The target is the ribbon-helix-helix domain antitoxin of an Actinomycetaceae toxin-antitoxin system.

Target sequence: MLTYNELTRGGTMDRDSLYDAARQALSREGHEDGGPGFRLDCVDAVTRWVVAVAVEKAAATTLLDADIQGASTVEDLVDLADVQTQAADRRAGA

Starting nanobody, numbered sequentially along its chain: QVQLVETGGGLVQPGGSLRLSCTASGFTGEIYLRTWYRQAPGKQRELVAVIRVASDNPNYTDSVRGRFTISRDNTKNMVYLQMNSLKPEDTAVYYCNVLTSVSWGQGTQVTVSS

Backbone model:
Amino acid sequence: MLTYNELTRGGTMDRDSLYDAARQALSREGHEDGGPGFRLDCVDAVTRWVVAVAVEKAAATTLLDADIQGASTVEDLVDLADVQTQAADRRAGA
Amino acid sequence: QVQLVETGGGLVQPGGSLRLSCTASGFTGEIYLRTWYRQAPGKQRELVAVIRVASDNPNYTDSVRGRFTISRDNTKNMVYLQMNSLKPEDTAVYYCNVLTSVSWGQGTQVTVSS
Repeated sequence: MLTYNELTRGGTMDRDSLYDAARQALSREGHEDGGPGFRLDCVDAVTRWVVAVAVEKAAATTLLDADIQGASTVEDLVDLADVQTQAADRRAGA
Repeated sequence: QVQLVETGGGLVQPGGSLRLSCTASGFTGEIYLRTWYRQAPGKQRELVAVIRVASDNPNYTDSVRGRFTISRDNTKNMVYLQMNSLKPEDTAVYYCNVLTSVSWGQGTQVTVSS
């Protein structure tokens, strides 16, 4: 079916899991359209932190408060978490 | 078992102040985010304030920013919501919670009326 599954095998399923965590957190807070382009700047600040903590838990990492405050979209948060987990994987893989 | 207990609500005039307290008992695990929600009659529950435990960093919805202050003490099981310059639209039942809990306490009623 999807040859794209082969291409994503090298990364992980972590990005999908991170997006799912963000979507579920947004849904619990009344935002049903929580895709990657969802603008965190356009909701109240409390929603941003709920989403950020949900992504941190799913990624098993801790983001800097300044980076969380600077994220404009859900994709920005996921990118931050992904970079941190990739760096950790490289060190563990050595 | 986790129990969430909210106290400190009451009847107050517009412009007045109240301090809500939240005790979490029966839980010794890690708590990542402490929250306050409120639910006004006929409305959905809305998130009001959060405090990130790892950094002790508070955040607020726009409608309460500058008037409400969330804080917690060193025990990590006690959270407060200082509410100043109260308005009639702040009338609601206030609930505290934690990120990982699916249970709710009874809440504490705040009524702002002249």

All structures here, and every rise or fall in binding, are computed predictions that no measurement has confirmed.

Does the nanobody's A54R variant gain or lose affinity for the target?

Prediction: It gains affinity. The binder's A54, in CDR2, has no steady contact with the target. The longer arginine reaches target T62, hydrogen-bonding and packing against it. Elsewhere, binder L47 now meets target V50, binder L99 meets target A54, and binder T100 hydrogen-bonds to target K57, so the benefit may extend beyond the new side chain. We keep A54R.

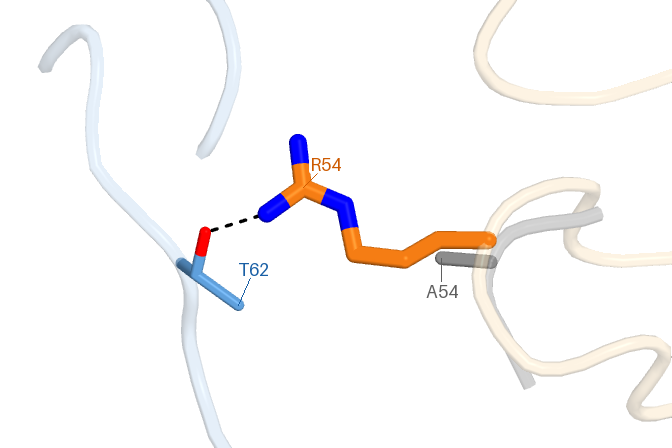
A54R beside target T62, with the old side chain in gray, the new one in orange and the target in blue. In every panel, a dashed line is a polar contact in that particular model; a bond that most other predictions lack is treated as absent in the text.

Are R52K and L99H together likely to harm binding?

Prediction: Yes, severely. Binder R52 lies against target W49, forms salt bridges with E56 and D65, and hydrogen-bonds to the backbone of L63. Binder L99 covers target V50, V53 and A54. The variant cannot be placed reliably on the target. Lysine keeps the charge but lacks arginine's flat array of hydrogen-bond donors, and histidine reshapes a packing residue, so either could be responsible.

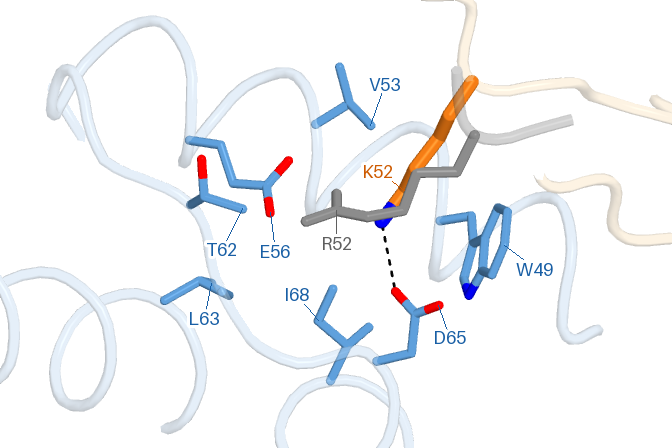
R52K among target W49, E56, L63 and D65.

Relative to the best design so far, would R52Y with R54T raise or lower binding?

Prediction: Lower it, most likely by a lot. No dependable binding arrangement emerges. Tyrosine cannot reproduce the salt bridges from binder R52 to target E56 and D65, and threonine may be too short to reach target T62. Neither change stays.

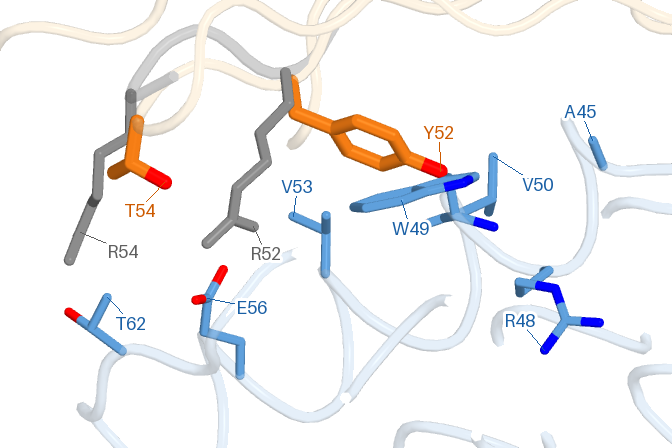
R52Y and R54T laid onto the earlier design's pose, near target W49, E56 and T62.

What happens to binding in the S55T variant?

Prediction: It likely goes down. Binder S55 hydrogen-bonds to target D65, whereas the threonine makes no steady contact. It still has a hydroxyl, but among these neighbours its extra methyl may turn that group away. New packing by binder V50 and N57 on target W49, and by binder R52 on target V53, does not compensate.

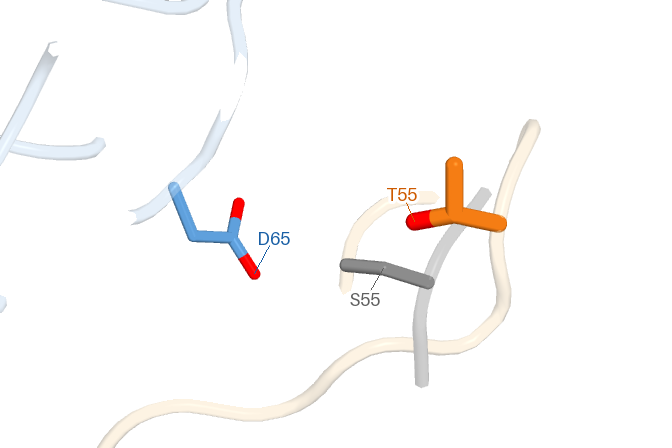
S55T next to target D65.

Does the L33N variant gain or lose affinity?

Prediction: It loses a great deal. Binder L33, in CDR1, rests on target V50 and V53, a hydrophobic patch on a helix. With asparagine, the nanobody has no well-defined position on the target. The two side chains are similar in size, which suggests that the trouble is a polar amide facing valines that cannot satisfy it.

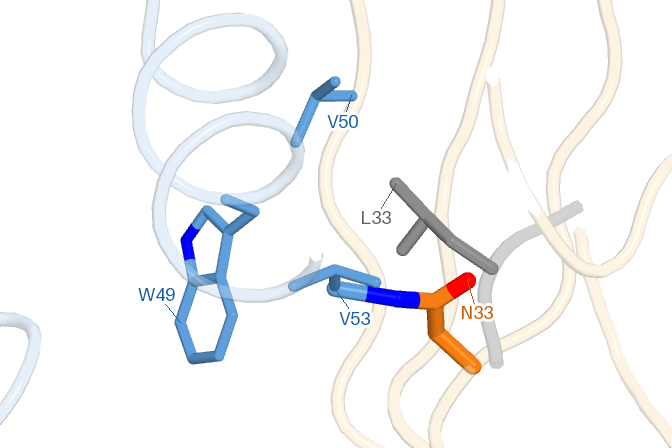
L33N facing target W49, V50 and V53.

Is the combination of R54G, S55F, L99Y and T100I likely to be harmful?

Prediction: Yes, very harmful. These changes remove the side chains that hydrogen-bond to target T62, D65 and K57, and put a bulky ring where leucine fits against target V50, V53 and A54. The modelled complex is too uncertain to read, and we cannot divide the blame.

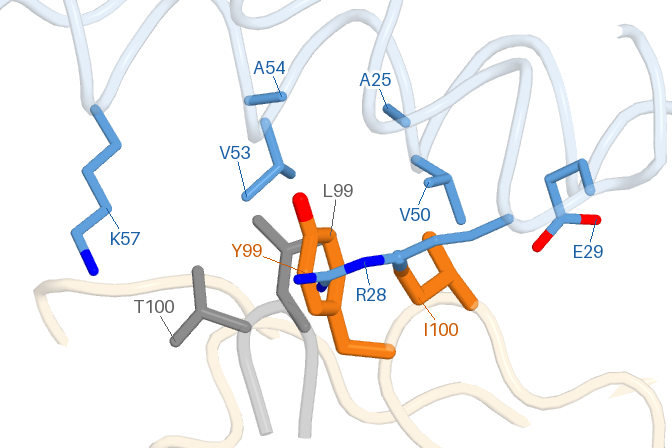
L99Y and T100I near target V50, V53, A54 and K57.

Would Y32N, R52Y, R54S and S55Y together raise or lower binding?

Prediction: Lower it sharply, most likely. The binder gives up the Y32 ring, which lies on target V53 and K57, along with the CDR2 residues that bond to target E56, T62, L63 and D65. No convincing placement remains. Losing R52 is again a plausible cause, though this step does not isolate it.

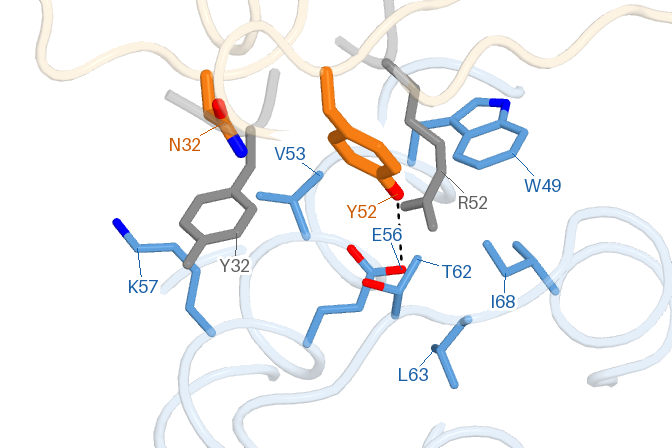
R52Y and Y32N with target W49, V53, E56 and K57.

What happens to binding when the binder takes on V50I?

Prediction: It likely falls. The valine packs against target V46, and isoleucine keeps that contact while also reaching target W49. However, the hydrogen bond between binder T100 and target K57 disappears. Perhaps the added bulk nudges the nanobody, so that more contact here costs contact elsewhere. The best design so far still carries only A54R.

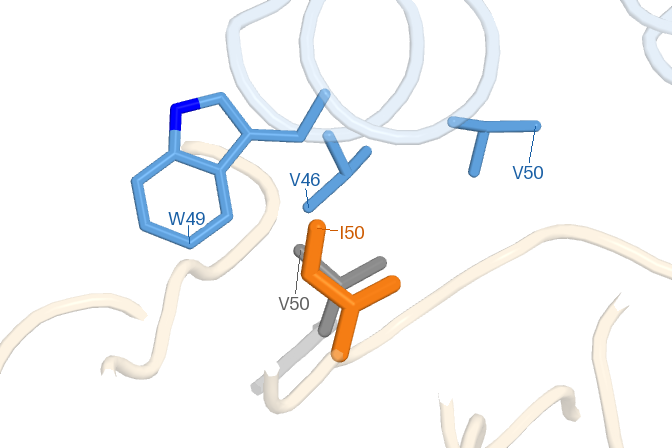
The binder's V50I beside target V46, W49 and V50.

Does a variant with Y32F and N59R gain or lose affinity?

Prediction: It loses affinity. Binder F32 lies on target V53 and K57 as the tyrosine does, and binder R59 meets target A45 and W49 as the asparagine does. The contacts do not explain the loss, and we drop both changes.

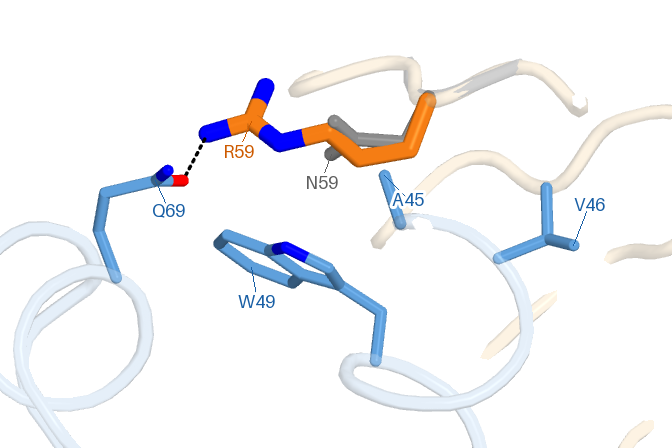
N59R near target A45, V46, W49 and Q69.

Is V50F with N57Y likely to harm binding?

Prediction: Yes, greatly. Binder F50 spreads from target V46 onto A45 and W49, while binder Y57 trades a hydrogen bond to target D65 for packing on W49 and D65. The whole nanobody shifts: its L33 leaves target V50 and V53 for W49, and its Y37 loses a hydrogen bond to target E29. The rings seem to make room for themselves at the expense of the existing fit.

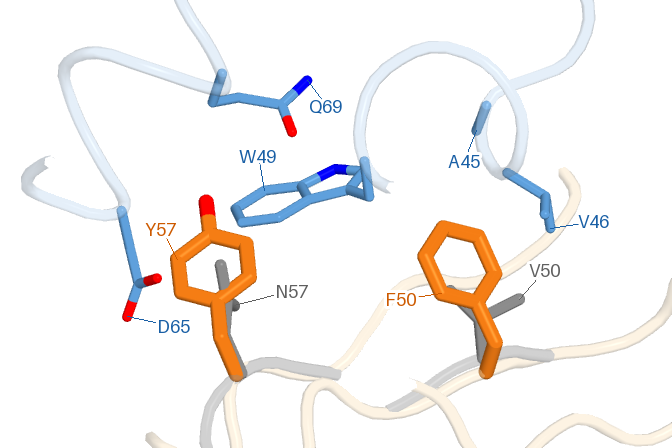
V50F and N57Y near target A45, V46, W49 and D65, with the old binder laid onto the new pose.

Relative to the best design so far, would S55T, N57F, L99M and T100G raise or lower binding?

Prediction: Raise it, most likely. Binder T55 now keeps the hydrogen bond to target D65 and packs against it too. Binder F57 exchanges asparagine's bond to target D65 for packing on W49 and D65. Binder M99 covers target V50, V53 and A54 like the leucine, while G100 gives up the bond to target K57. Elsewhere, binder V50 reaches target W49 and binder R54 bonds to the backbone of target L63, though binder L47 and N59 lose some packing.

S55T is unfavourable alone, so its effect apparently depends on its neighbours, or the other changes outweigh it. No single change can take the credit, and all four go forward.

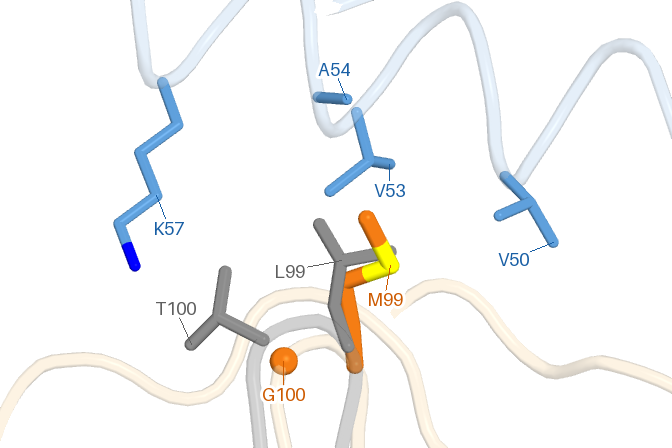
L99M and T100G beside target V50, V53, A54 and K57.

What happens to binding when we add P58T and M99D?

Prediction: It likely goes up. Binder position 58 has no steady target contact before or after. Binder D99 lets go of target V50 and A54, stays against V53, and gains packing and a salt bridge with K57. That charge pairing is an appealing explanation, but replacing a proline could also help by relaxing CDR2.

Meanwhile, binder Y32 reaches target E56, binder L33 reaches target W49, and binder T61 hydrogen-bonds to target D44. Binder R54 loses contacts with target T62 and L63, as does binder N59 with target W49. We keep both changes.

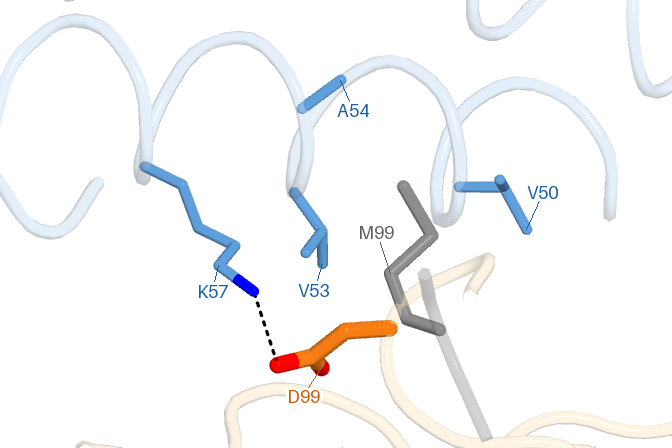
M99D with target V50, V53, A54 and K57.

Does a variant carrying L33I, R52N, D99T and G100E gain or lose affinity?

Prediction: It loses heavily, and its position on the target becomes uncertain. Neutral residues at binder positions 52 and 99 cannot keep the salt bridges to target E56, D65 and K57. Isoleucine alters the shape offered to target W49, V50 and V53, and glutamate replaces a glycine whose backbone, in the best design so far, hydrogen-bonds to target R28. Any of these could contribute.

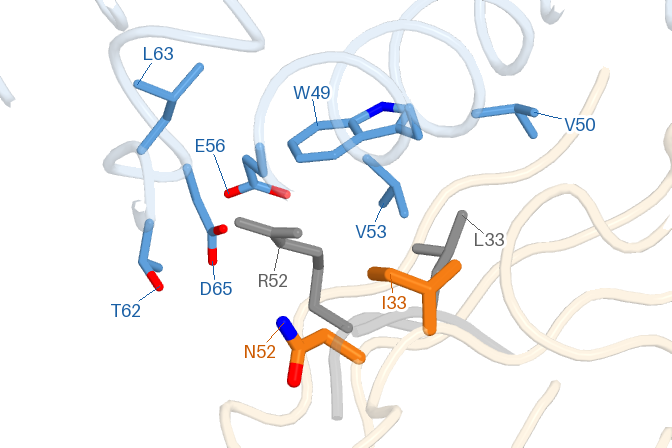
R52N and L33I laid onto the earlier design's pose, near target W49, V53, E56 and D65.

Are V50K, T55Y, G100P and V102E likely to be harmful together?

Prediction: Yes, strongly so. With no trustworthy complex, we can reason only from the old contacts. Lysine brings a charge to where binder V50 sits on target V46 and W49, and tyrosine is much larger than the threonine bonded to target D65. Proline constrains the backbone that bonds to target R28, a residue that binder V102 only grazes.

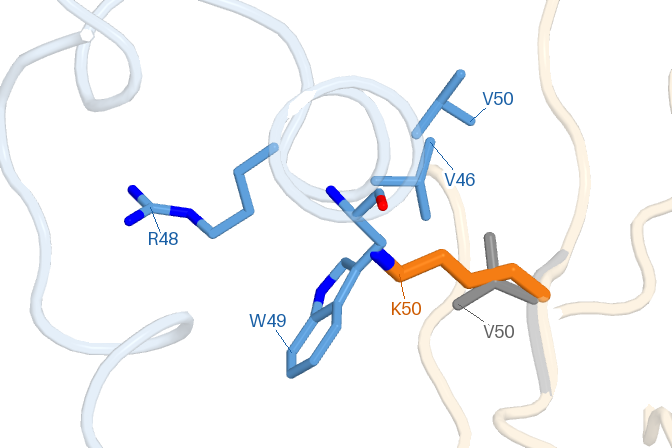
V50K laid onto the earlier design's pose, among target V46, R48, W49 and V50.

Would Y32W with D99G be expected to raise or lower binding?

Prediction: Lower it, most likely. Tryptophan keeps the tyrosine's contacts with target V53, E56 and K57 and adds target T61, and binder R54 regains a hydrogen bond to target T62. But binder G99 merely brushes target K57, and binder G100 loses its backbone bond to target R28. Losing that bond and the salt bridge probably outweighs the extra packing, although the tryptophan may carry its own cost.

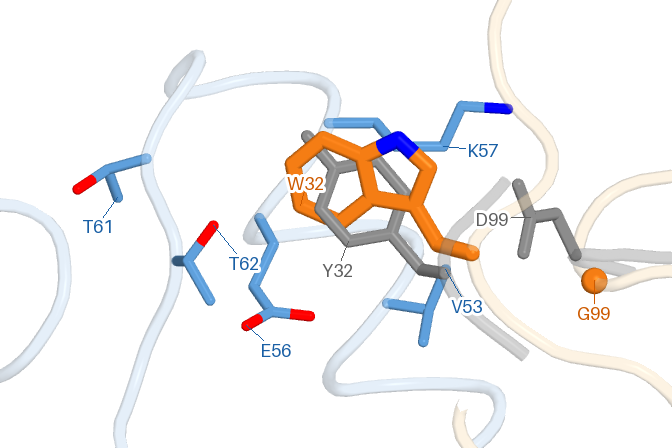
Y32W and D99G near target V53, E56, K57 and T61.

What happens to binding with L33F and F57H?

Prediction: It likely drops a long way. Binder F33 still meets target V50 and V53 but no longer W49, while binder H57 stays on target W49 like the phenylalanine. Binder Y32 comes off target V53, and binder T55 loses its hold on target D65. New packing by binder V50, R52 and N59 does not make up for this, suggesting that one or both changes unsettle their neighbours.

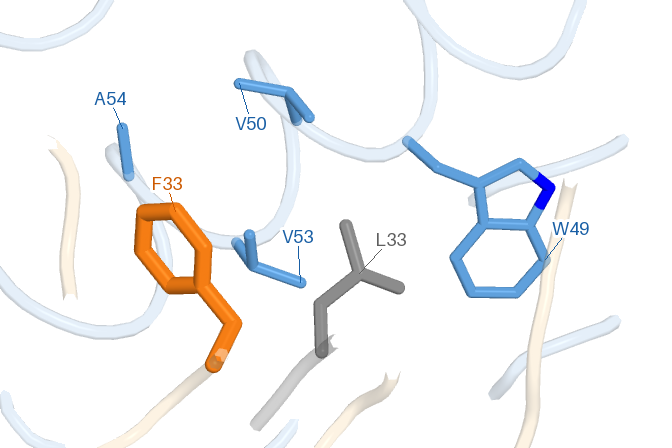
L33F against target W49, V50, V53 and A54.

The best design overall carries A54R, S55T, N57F, P58T, L99D and T100G. It is predicted to bind far better than the starting nanobody, and its interface is modelled with confidence.

Final sequence: QVQLVETGGGLVQPGGSLRLSCTASGFTGEIYLRTWYRQAPGKQRELVAVIRVRTDFTNYTDSVRGRFTISRDNTKNMVYLQMNSLKPEDTAVYYCNVDGSVSWGQGTQVTVSS

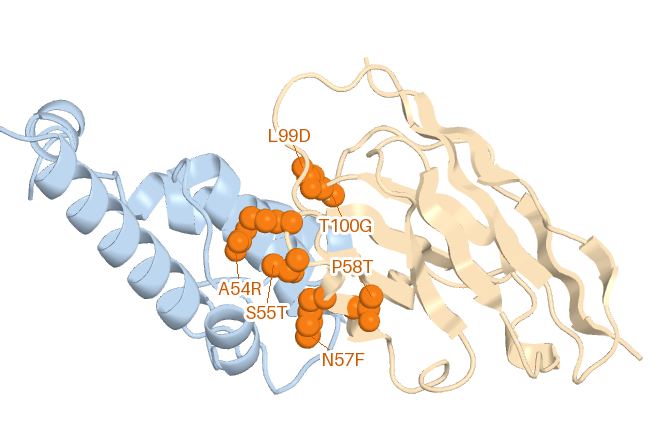
The final complex, with the target in pale blue, the binder in pale orange and side chains that differ from the start as orange spheres.

So what does this target want from a binder? The predictions favor close-fitting hydrophobic cover for the helix bearing target V46, W49, V50 and V53. The binder supplies it through aliphatic L33, L47 and V50, flanked by the rings of Y32 and F57.

Around that patch, they favor matched charges and hydrogen bonds. Binder R52 pairs with target E56 and D65, and binder D99 with target K57. A small hydroxyl residue at binder position 55 bonds to target D65, the binder's framework Y37 and T61 reach target E29 and D44 respectively, and the backbone of binder G100 meets target R28.

They argue against a polar residue at binder position 33 and extra bulk at position 50. Every variant that replaces R52 or puts a ring at position 55 also fares far worse, though always alongside other changes. Added packing alone is a poor guide, because a larger side chain can gain a neighbour while the rest of the interface loses its fit.